The target here is a spore coat protein U domain-containing protein from the bacterium Sinimarinibacterium sp. CAU 1509, and the sequence shown may be just one domain of it. The binder is a nanobody, a small single-domain antibody fragment that grips its target mostly through three loops, called CDR1, CDR2 and CDR3. All the structures and binding effects described here are computed; none has been measured in a lab.

Target: MACTVLSTSAFSATVTDNLVVNATVVNSCSVTGDTLNFGNVDALTGTTVDVTATISVTCTLGTTYNVQLDQGTYGASVTTRKMQKAASTELLSYHLYTSVLNTTEWGVTNGVDTVAGTGLGIAATPHLVYGSIPAGQEVPAGSYSDTVTITVAY
Starting nanobody: QVQLVESGGGLVQPGGSLRLSCAASGFTIGTYVMGWYRQAPGKQRELVARFLSGLEPYYADSVKGRFTISGDNAKNTVYLQMNSLKPEDTAVYYCNAREVPLRPGVPAEHYWGQGTQVTVSS

Folding the sequences together gives this model.
Amino acid sequence: MACTVLSTSAFSATVTDNLVVNATVVNSCSVTGDTLNFGNVDALTGTTVDVTATISVTCTLGTTYNVQLDQGTYGASVTTRKMQKAASTELLSYHLYTSVLNTTEWGVTNGVDTVAGTGLGIAATPHLVYGSIPAGQEVPAGSYSDTVTITVAY
Amino acid sequence: QVQLVESGGGLVQPGGSLRLSCAASGFTIGTYVMGWYRQAPGKQRELVARFLSGLEPYYADSVKGRFTISGDNAKNTVYLQMNSLKPEDTAVYYCNAREVPLRPGVPAEHYWGQGTQVTVSS
């Protein structure tokens, strides 16, 4: 007497289609500057004064960028930056360099005199500004200042 | 007490070579920007070369390919190798050391040697 075992396969009928879901994540950057303070300067008989300040850049992850510094308010070019004496027209020469060797004036031309970086997402990237006031300047005593615009090009 | 003492200057014919030395004391040269400057009579002091350990040195255009700055941390000494010397290289050569500015608003200290004479003449 043969016993037949029937295998049953359970099917469920299904139909499928797709919901396409889209978003575009845009590149985004922000920048925080610092105050670069040279302190008290003996412009005539002192030595060159070198100090630093920090520019902090935050860009979306993987966004490449360049940090540009303009010539400031009183300079004629990025290599001839000036600070102006308060309530006066007197000018004091200063420089902003991209590296500790004080050889490349920080400017506005990507690939030449700017500082490049790549965004880390939430983590800020610090970039040092190397400020320098040359010795031997014949200028009157007083408070000198300038404003330099930071641009992050991405 | 920081001191920089230059040596190795002298009289040399055009096309000749000299090696200047700058022996440093009171600091470690590997942590300072070291430089050579020169001043000819009646001229302004000019930068010749700058060096910080781990970075490519800087050279003035007038000396590129002829001069080499280097350091020996064991001897705490910086060198300027001067090859293919020309009469226009005649000057007093000064060693300089500059701190890297570590804090905002704190000026870097600068130190100078007394200089060594280099004369290039036939």

Residues are numbered sequentially along each chain, so the nanobody numbers don't follow an antibody scheme.

The site on the target centers on a strand running from Val49 to Thr54. Beside it are loops, including the stretches Thr35 to Val41 and Val100 to Thr103. The strand offers a mix of side chains: greasy valines, small threonines and one acidic residue, Asp50. The loops offer a good deal of exposed backbone, which polar side chains can hydrogen-bond. In the starting model, CDR3 lies along the strand while CDR2 reaches toward the Val100 to Thr103 loop.

Each mutant below is compared with the template, meaning the best design so far. A mutation is kept only if the mutant is predicted to beat that template.

### Arg98His, in CDR3

Would Arg98His help or hurt the interaction with the target?

Result: Hurt, according to the prediction. The template stays as it was. Arg98 in the binder forms a salt bridge with the target's Asp50, lies against that same residue, and hydrogen-bonds the target's backbone at Val100. The model can't place His98 with any confidence, so its contacts are uncertain. A likely reason for the loss is charge: histidine is mostly neutral at ordinary pH, and so a weaker partner for an acid.

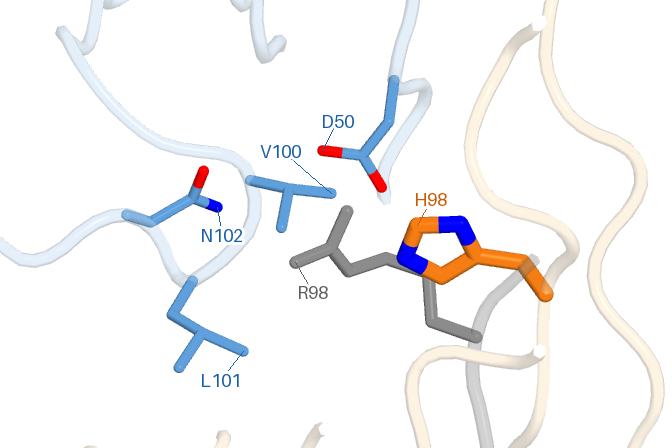
Close-up of Arg98His, with the old side chain in gray, the new one in orange, and the target's Asp50, Val100, Leu101 and Asn102 in blue. The close-ups each come from a single predicted structure, whose polar contacts are dashed; only those that persist from model to model count as bonds in the text.

### Pro107Ser, in CDR3

What's the verdict on Pro107Ser?

Result: Neutral. Predicted binding is about unchanged, and the template keeps its proline. Pro107 rests against the target's Val49 and Val51, a greasy patch on the strand. Serine is smaller and polar, and the model finds no dependable position for it. The contacts therefore don't explain why the swap costs so little.

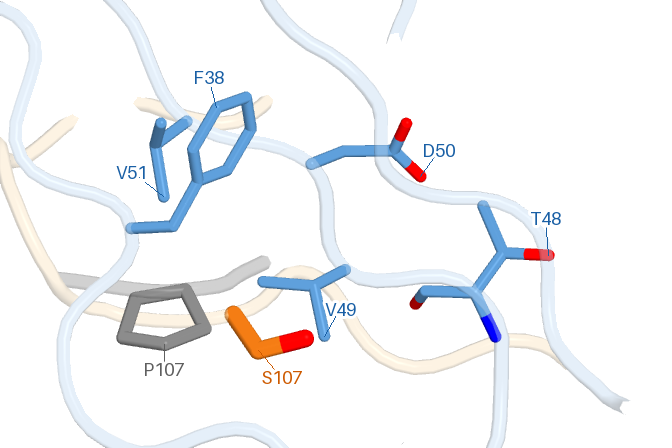
Close-up of Pro107Ser, with the target's Phe38, Thr48, Val49, Asp50 and Val51 drawn.

### Pro107Gln, in CDR3

Is this binder improved by Pro107Gln?

Result: It appears so, by prediction, and Gln107 becomes part of the template. The new side chain still lies against the target's Val49 and Val51, as proline did, but it also hydrogen-bonds the target's backbone at Phe38 and Asn40. Elsewhere, the binder's Leu52 now sits against the target's Val100. The gain plausibly comes from glutamine being both long and polar, which lets it cover the valines and still bond to the neighboring loop.

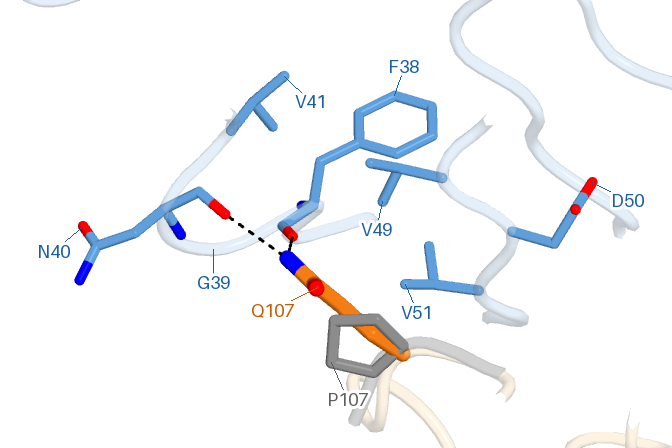
Close-up of Pro107Gln, with the target's Phe38, Gly39, Asn40, Val41, Val49, Asp50 and Val51 drawn.

### Arg98Lys, in CDR3

Rate Arg98Lys as a modification to the binder's binding.

Result: Harmful, most likely; the mutant is predicted to bind less well, and Arg98 stays. Lysine keeps a good deal. It still lies against the target's Asp50 and hydrogen-bonds the backbone at Val100, and it adds a hydrogen bond to the target's Asn102. What goes missing is the salt bridge with Asp50, even though lysine is also positively charged. That loss may be what counts. Around it, the binder's Pro101 gains contact with the target's Tyr130, while Leu52 loses its contact with the target's Val100.

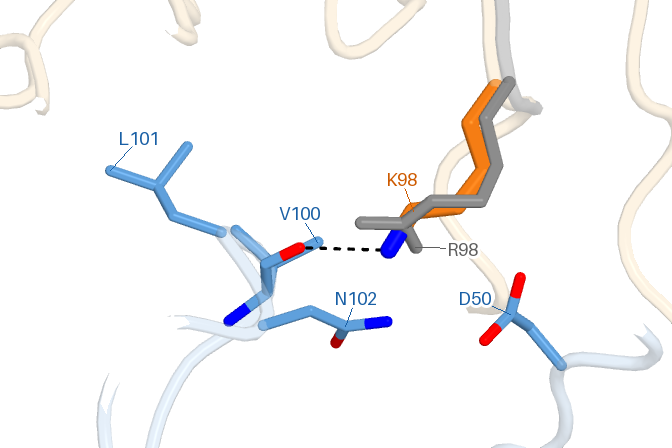
Close-up of Arg98Lys, with the target's Asp50, Val100, Leu101 and Asn102 drawn.

### Gly105Asn, in CDR3

Please excuse the basic question, but what does Gly105Asn do to affinity for the target?

Result: Raises it, the prediction says, so Asn105 joins Gln107 in the template. Gly105 has no side chain, and its one listed contact is a backbone-to-backbone hydrogen bond with the target's Thr52. Asn105 keeps that bond. Its side chain adds hydrogen bonds to the target's backbone at Thr35 and Asn37, and lies against Leu36 and Asn37. The improvement probably reflects a polar side chain meeting exposed backbone where the template had nothing to offer.

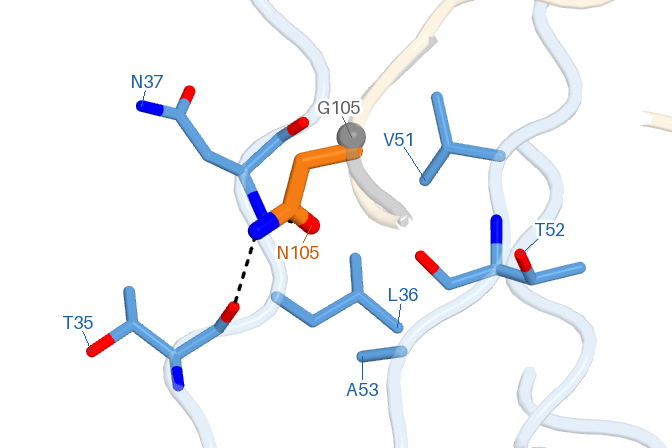
Close-up of Gly105Asn, with the target's Thr35, Leu36, Asn37, Val51, Thr52 and Ala53 drawn.

### Arg50Ser, in CDR2

Would Arg50Ser help or hurt the interaction with the target?

Result: Hurt, in the model's estimate, and the template keeps its arginine. Arg50 lies against the target's Leu101 and hydrogen-bonds the backbone there. Ser50 makes only slight contact with Leu101 and loses the hydrogen bond. Size is the likely culprit, since serine is far shorter than arginine.

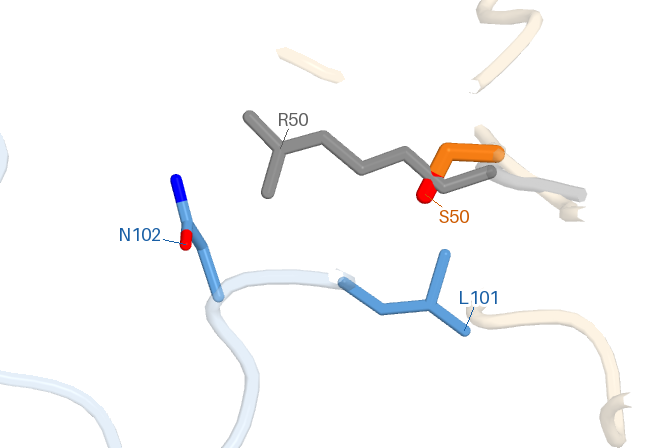
Close-up of Arg50Ser, with the target's Leu101 and Asn102 drawn.

### Arg98Ser, in CDR3

What's the verdict on Arg98Ser?

Result: Unfavourable, with weaker predicted binding, so Arg98 remains. Serine holds no lasting contact with the target: the salt bridge to Asp50, the contact with that residue and the hydrogen bond to the backbone at Val100 all go. The binder's Val33 also loses its contact with the target's Leu101. Serine is short and uncharged, so it probably can't replace what arginine offers an acidic neighbor.

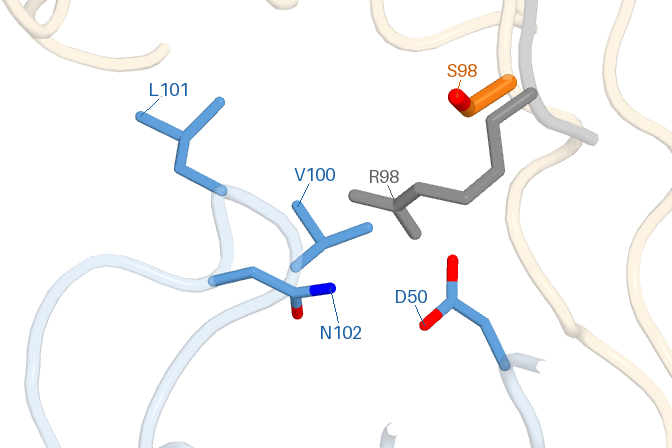
Close-up of Arg98Ser, with the target's Asp50, Val100, Leu101 and Asn102 drawn.

### Val33Trp, in CDR1

Is this binder improved by Val33Trp?

Result: It appears not; predicted binding worsens by a wide margin, and Val33 stays. This valine is a small greasy side chain resting against the target's Leu101. The model can't settle on a position for Trp33, so the contacts don't show what goes wrong. Tryptophan is much bulkier than valine, and a lack of room is one possible reason.

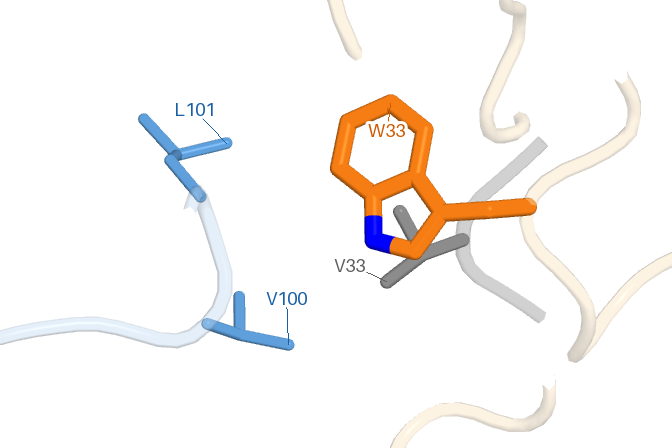
Close-up of Val33Trp, with the target's Val100 and Leu101 drawn.

### Tyr58Trp, in CDR2

Rate Tyr58Trp as a modification to the binder's binding.

Result: Neutral, most likely. The mutant is predicted to do about as well as the template, which keeps Tyr58. Tyrosine lies against the target's Thr103, and so does tryptophan. One large aromatic ring replaces another with the same listed contact, which fits the flat result.

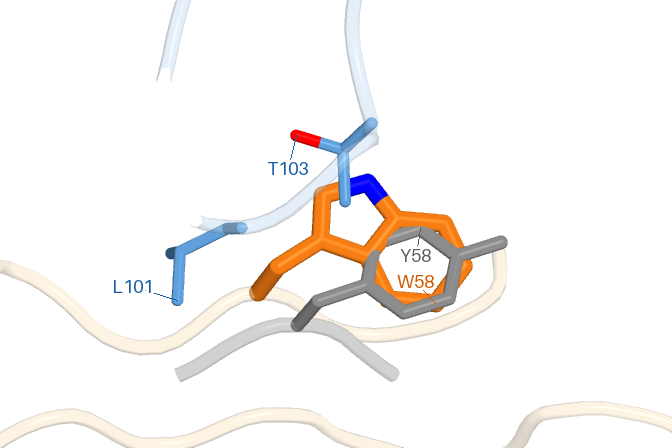
Close-up of Tyr58Trp, with the target's Leu101 and Thr103 drawn.

### Arg50Gln, in CDR2

Please excuse the basic question, but what does Arg50Gln do to affinity for the target?

Result: Reduces it, by prediction, and Arg50 is retained. The contacts don't explain this one. Gln50 still hydrogen-bonds the target's backbone at Leu101 and still lies against that residue, just as arginine does. Glutamine is shorter and carries no charge, and either difference could matter in ways the contact list doesn't capture.

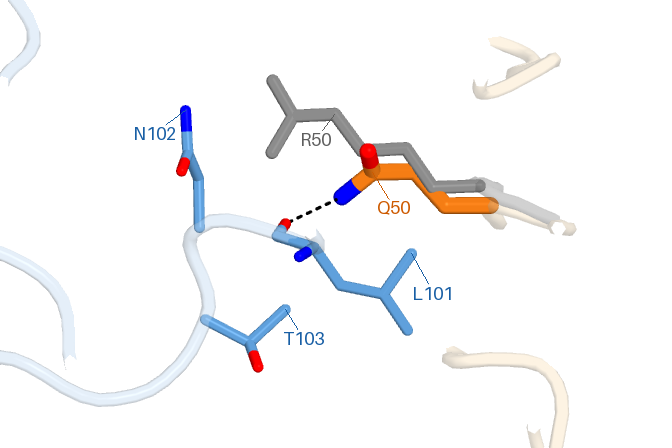
Close-up of Arg50Gln, with the target's Leu101, Asn102 and Thr103 drawn.

### Arg50Tyr, in CDR2

Would Arg50Tyr help or hurt the interaction with the target?

Result: Hurt, and badly, if the prediction holds. The template is unchanged. Tyr50 still lies against the target's Leu101 but loses arginine's hydrogen bond to the backbone there. Other parts of the binder shift too. Arg98 no longer lies against the target's Asp50, while Pro101 picks up contact with the target's Val51 and a hydrogen bond from its own backbone to Thr52. Those gains evidently don't make up for the losses, perhaps because a bulky aromatic ring is a poor stand-in for a long, charged chain.

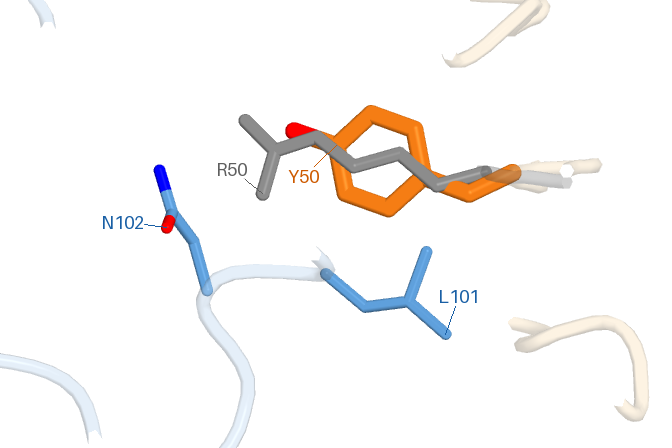
Close-up of Arg50Tyr, with the target's Leu101 and Asn102 drawn.

### Tyr58Phe, in CDR2

What's the verdict on Tyr58Phe?

Result: Neutral. Predicted binding is about unchanged, and Tyr58 stays in the template. Phenylalanine is tyrosine without the hydroxyl group, and it lies against the target's Thr103 in the same way. The hydroxyl has no listed hydrogen bond to the target, so it makes sense that removing it changes little.

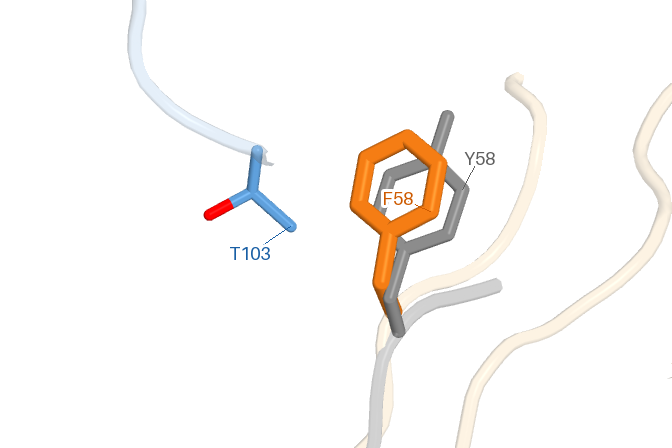
Close-up of Tyr58Phe, with the target's Thr103 drawn.

### Leu52Asn, in CDR2

Is this binder improved by Leu52Asn?

Result: It appears not; the model predicts much weaker binding, and Leu52 stays. The direct contacts hardly differ, as both leucine and asparagine only graze the target's Val100 and Leu101. The one listed loss is elsewhere, where the binder's Val33 no longer lies against Leu101. That seems a small change for so large a drop. Putting a polar side chain beside two greasy residues may be part of the answer.

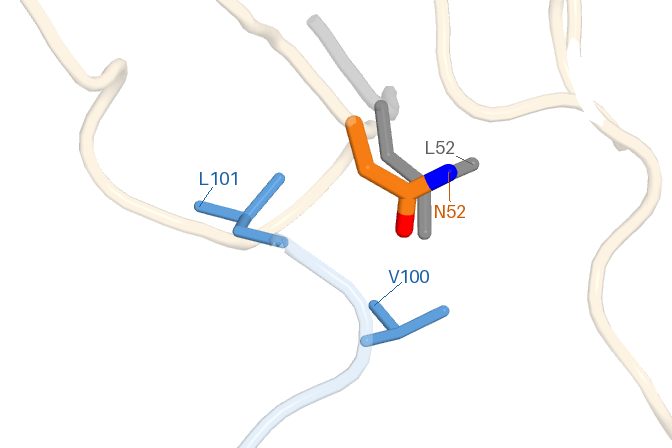
Close-up of Leu52Asn, with the target's Val100 and Leu101 drawn.

### Asn105Glu, in CDR3

Rate Asn105Glu as a modification to the binder's binding.

Result: Harmful, most likely, with weaker binding predicted. Asn105 remains in the template. Glu105 still lies against the target's Asn37, but the hydrogen bonds to the backbone at Thr35 and Asn37 disappear, along with the backbone pairing with Thr52. The binder's Pro101 gains contact with the target's Tyr130, and Val33 loses its contact with Leu101. Glutamate is longer than asparagine and negatively charged, so it probably doesn't suit a spot where a compact, neutral side chain does well.

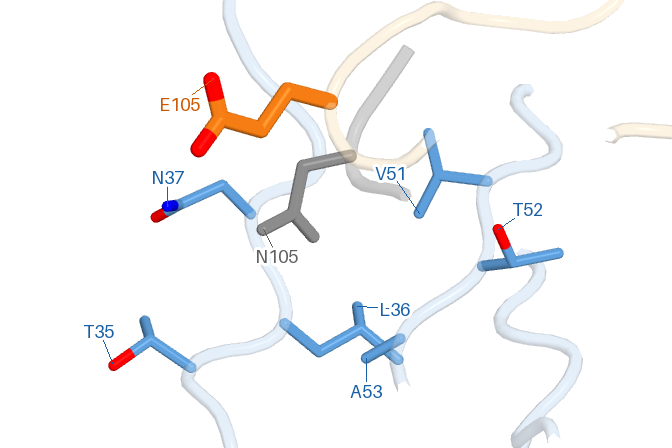
Close-up of Asn105Glu, with the target's Thr35, Leu36, Asn37, Val51, Thr52 and Ala53 drawn.

### Tyr58His, in CDR2

Please excuse the basic question, but what does Tyr58His do to affinity for the target?

Result: Raises it, according to the prediction, so His58 enters the template alongside Gln107 and Asn105. The contacts don't say why. His58 lies against the target's Thr103, exactly as tyrosine, tryptophan and phenylalanine do. Histidine is the smallest and most polar of these aromatic side chains, which may help here, but nothing in the model confirms it.

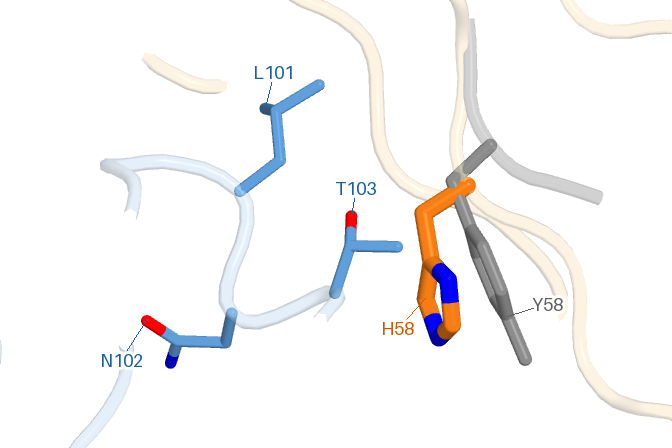
Close-up of Tyr58His, with the target's Leu101, Asn102 and Thr103 drawn.

### Asn105Ala, in CDR3

Would Asn105Ala help or hurt the interaction with the target?

Result: Hurt, with a large predicted loss, and Asn105 stays. Alanine keeps the backbone pairing with the target's Thr52 but loses everything asparagine's side chain contributes: the hydrogen bonds to the backbone at Thr35 and Asn37, and the contact with Leu36 and Asn37. The binder's Arg50 gains a hydrogen bond to the backbone at Asn102, which doesn't rescue the mutant. Alanine has no polar group to offer, and that is the likely problem.

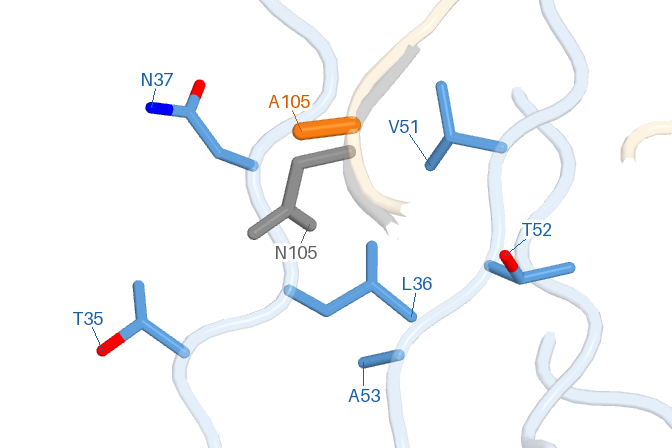
Close-up of Asn105Ala, with the target's Thr35, Leu36, Asn37, Val51, Thr52 and Ala53 drawn.

### Asn105Asp, in CDR3

What's the verdict on Asn105Asp?

Result: Unfavourable, with much weaker binding predicted. The template keeps Asn105. Aspartate is nearly the same size and shape as asparagine, and it holds on to the hydrogen bond with the target's backbone at Asn37 and the pairing with Thr52. It loses the hydrogen bond at Thr35 and the contact with Leu36. The main chemical difference is its negative charge, which probably accounts for much of the harm.

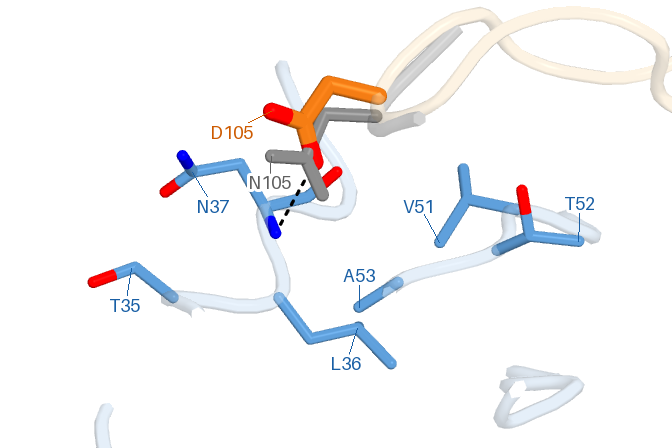
Close-up of Asn105Asp, with the target's Thr35, Leu36, Asn37, Val51, Thr52 and Ala53 drawn.

### Pro104Ala, in CDR3

Is this binder improved by Pro104Ala?

Result: It appears not; the prediction shows next to no change, and Pro104 stays. Proline only skims the target's Thr52, Ala53 and Thr54, and alanine does much the same with Thr52 and Ala53. A side chain with so little contact probably has little to lose.

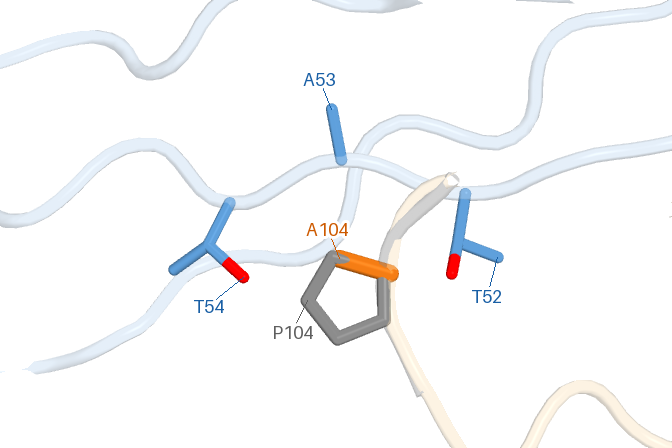
Close-up of Pro104Ala, with the target's Thr52, Ala53 and Thr54 drawn.

### The best design

The overall best is the template as it now stands, carrying Pro107Gln, Gly105Asn and Tyr58His. It is predicted to bind far better than the starting nanobody, though its modelled interface earns only moderate confidence.

Final nanobody: QVQLVESGGGLVQPGGSLRLSCAASGFTIGTYVMGWYRQAPGKQRELVARFLSGLEPHYADSVKGRFTISGDNAKNTVYLQMNSLKPEDTAVYYCNAREVPLRPNVQAEHYWGQGTQVTVSS

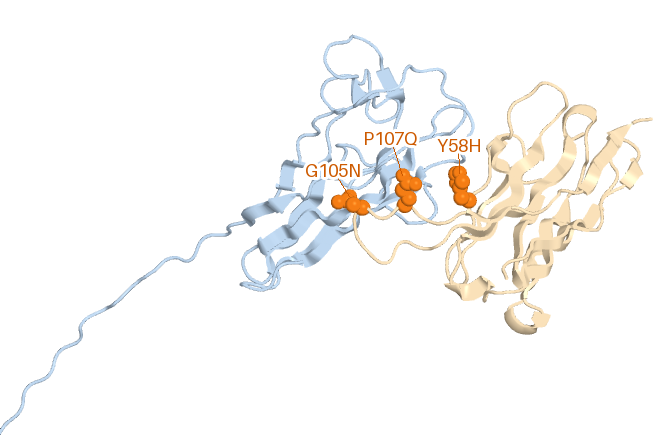
The whole final complex, with the target in pale blue, the binder in pale orange, and the side chains that differ from the start shown as orange spheres.

### What this target wants from a binder

The predictions favor a CDR3 that runs along the Val49 to Thr54 strand and also reaches the loop beside it. At position 107, a long, polar glutamine covers the target's valines and hydrogen-bonds the loop's backbone; proline and serine rank below it. At position 105, the predictions favor asparagine, which is compact, polar and neutral. Glycine and alanine lack its hydrogen bonds, while aspartate and glutamate bring a negative charge, and all of them fare worse.

Position 98 calls for arginine, facing the target's Asp50. Histidine, serine and even lysine are predicted to weaken binding, so a positive charge alone doesn't seem to be enough.

In CDR2, arginine is the best choice tried at position 50, next to the target's Leu101, although glutamine's similar contacts leave the reason partly open. Position 58 accepts any of the aromatic side chains tried against Thr103, with histidine predicted to be best for reasons that remain unclear. Near Val100 and Leu101, the predictions favor keeping the greasy side chains already there: Leu52 rather than a polar asparagine, and Val33 rather than a bulky tryptophan. Each of those rests on a single mutant. Position 104 looks tolerant, at least of alanine.

Some contacts in the final model were never put to the test, including those from the binder's Pro101, Ala108 and His110 to the strand and its edge. They look worth preserving, but that is a reading of the model rather than a result.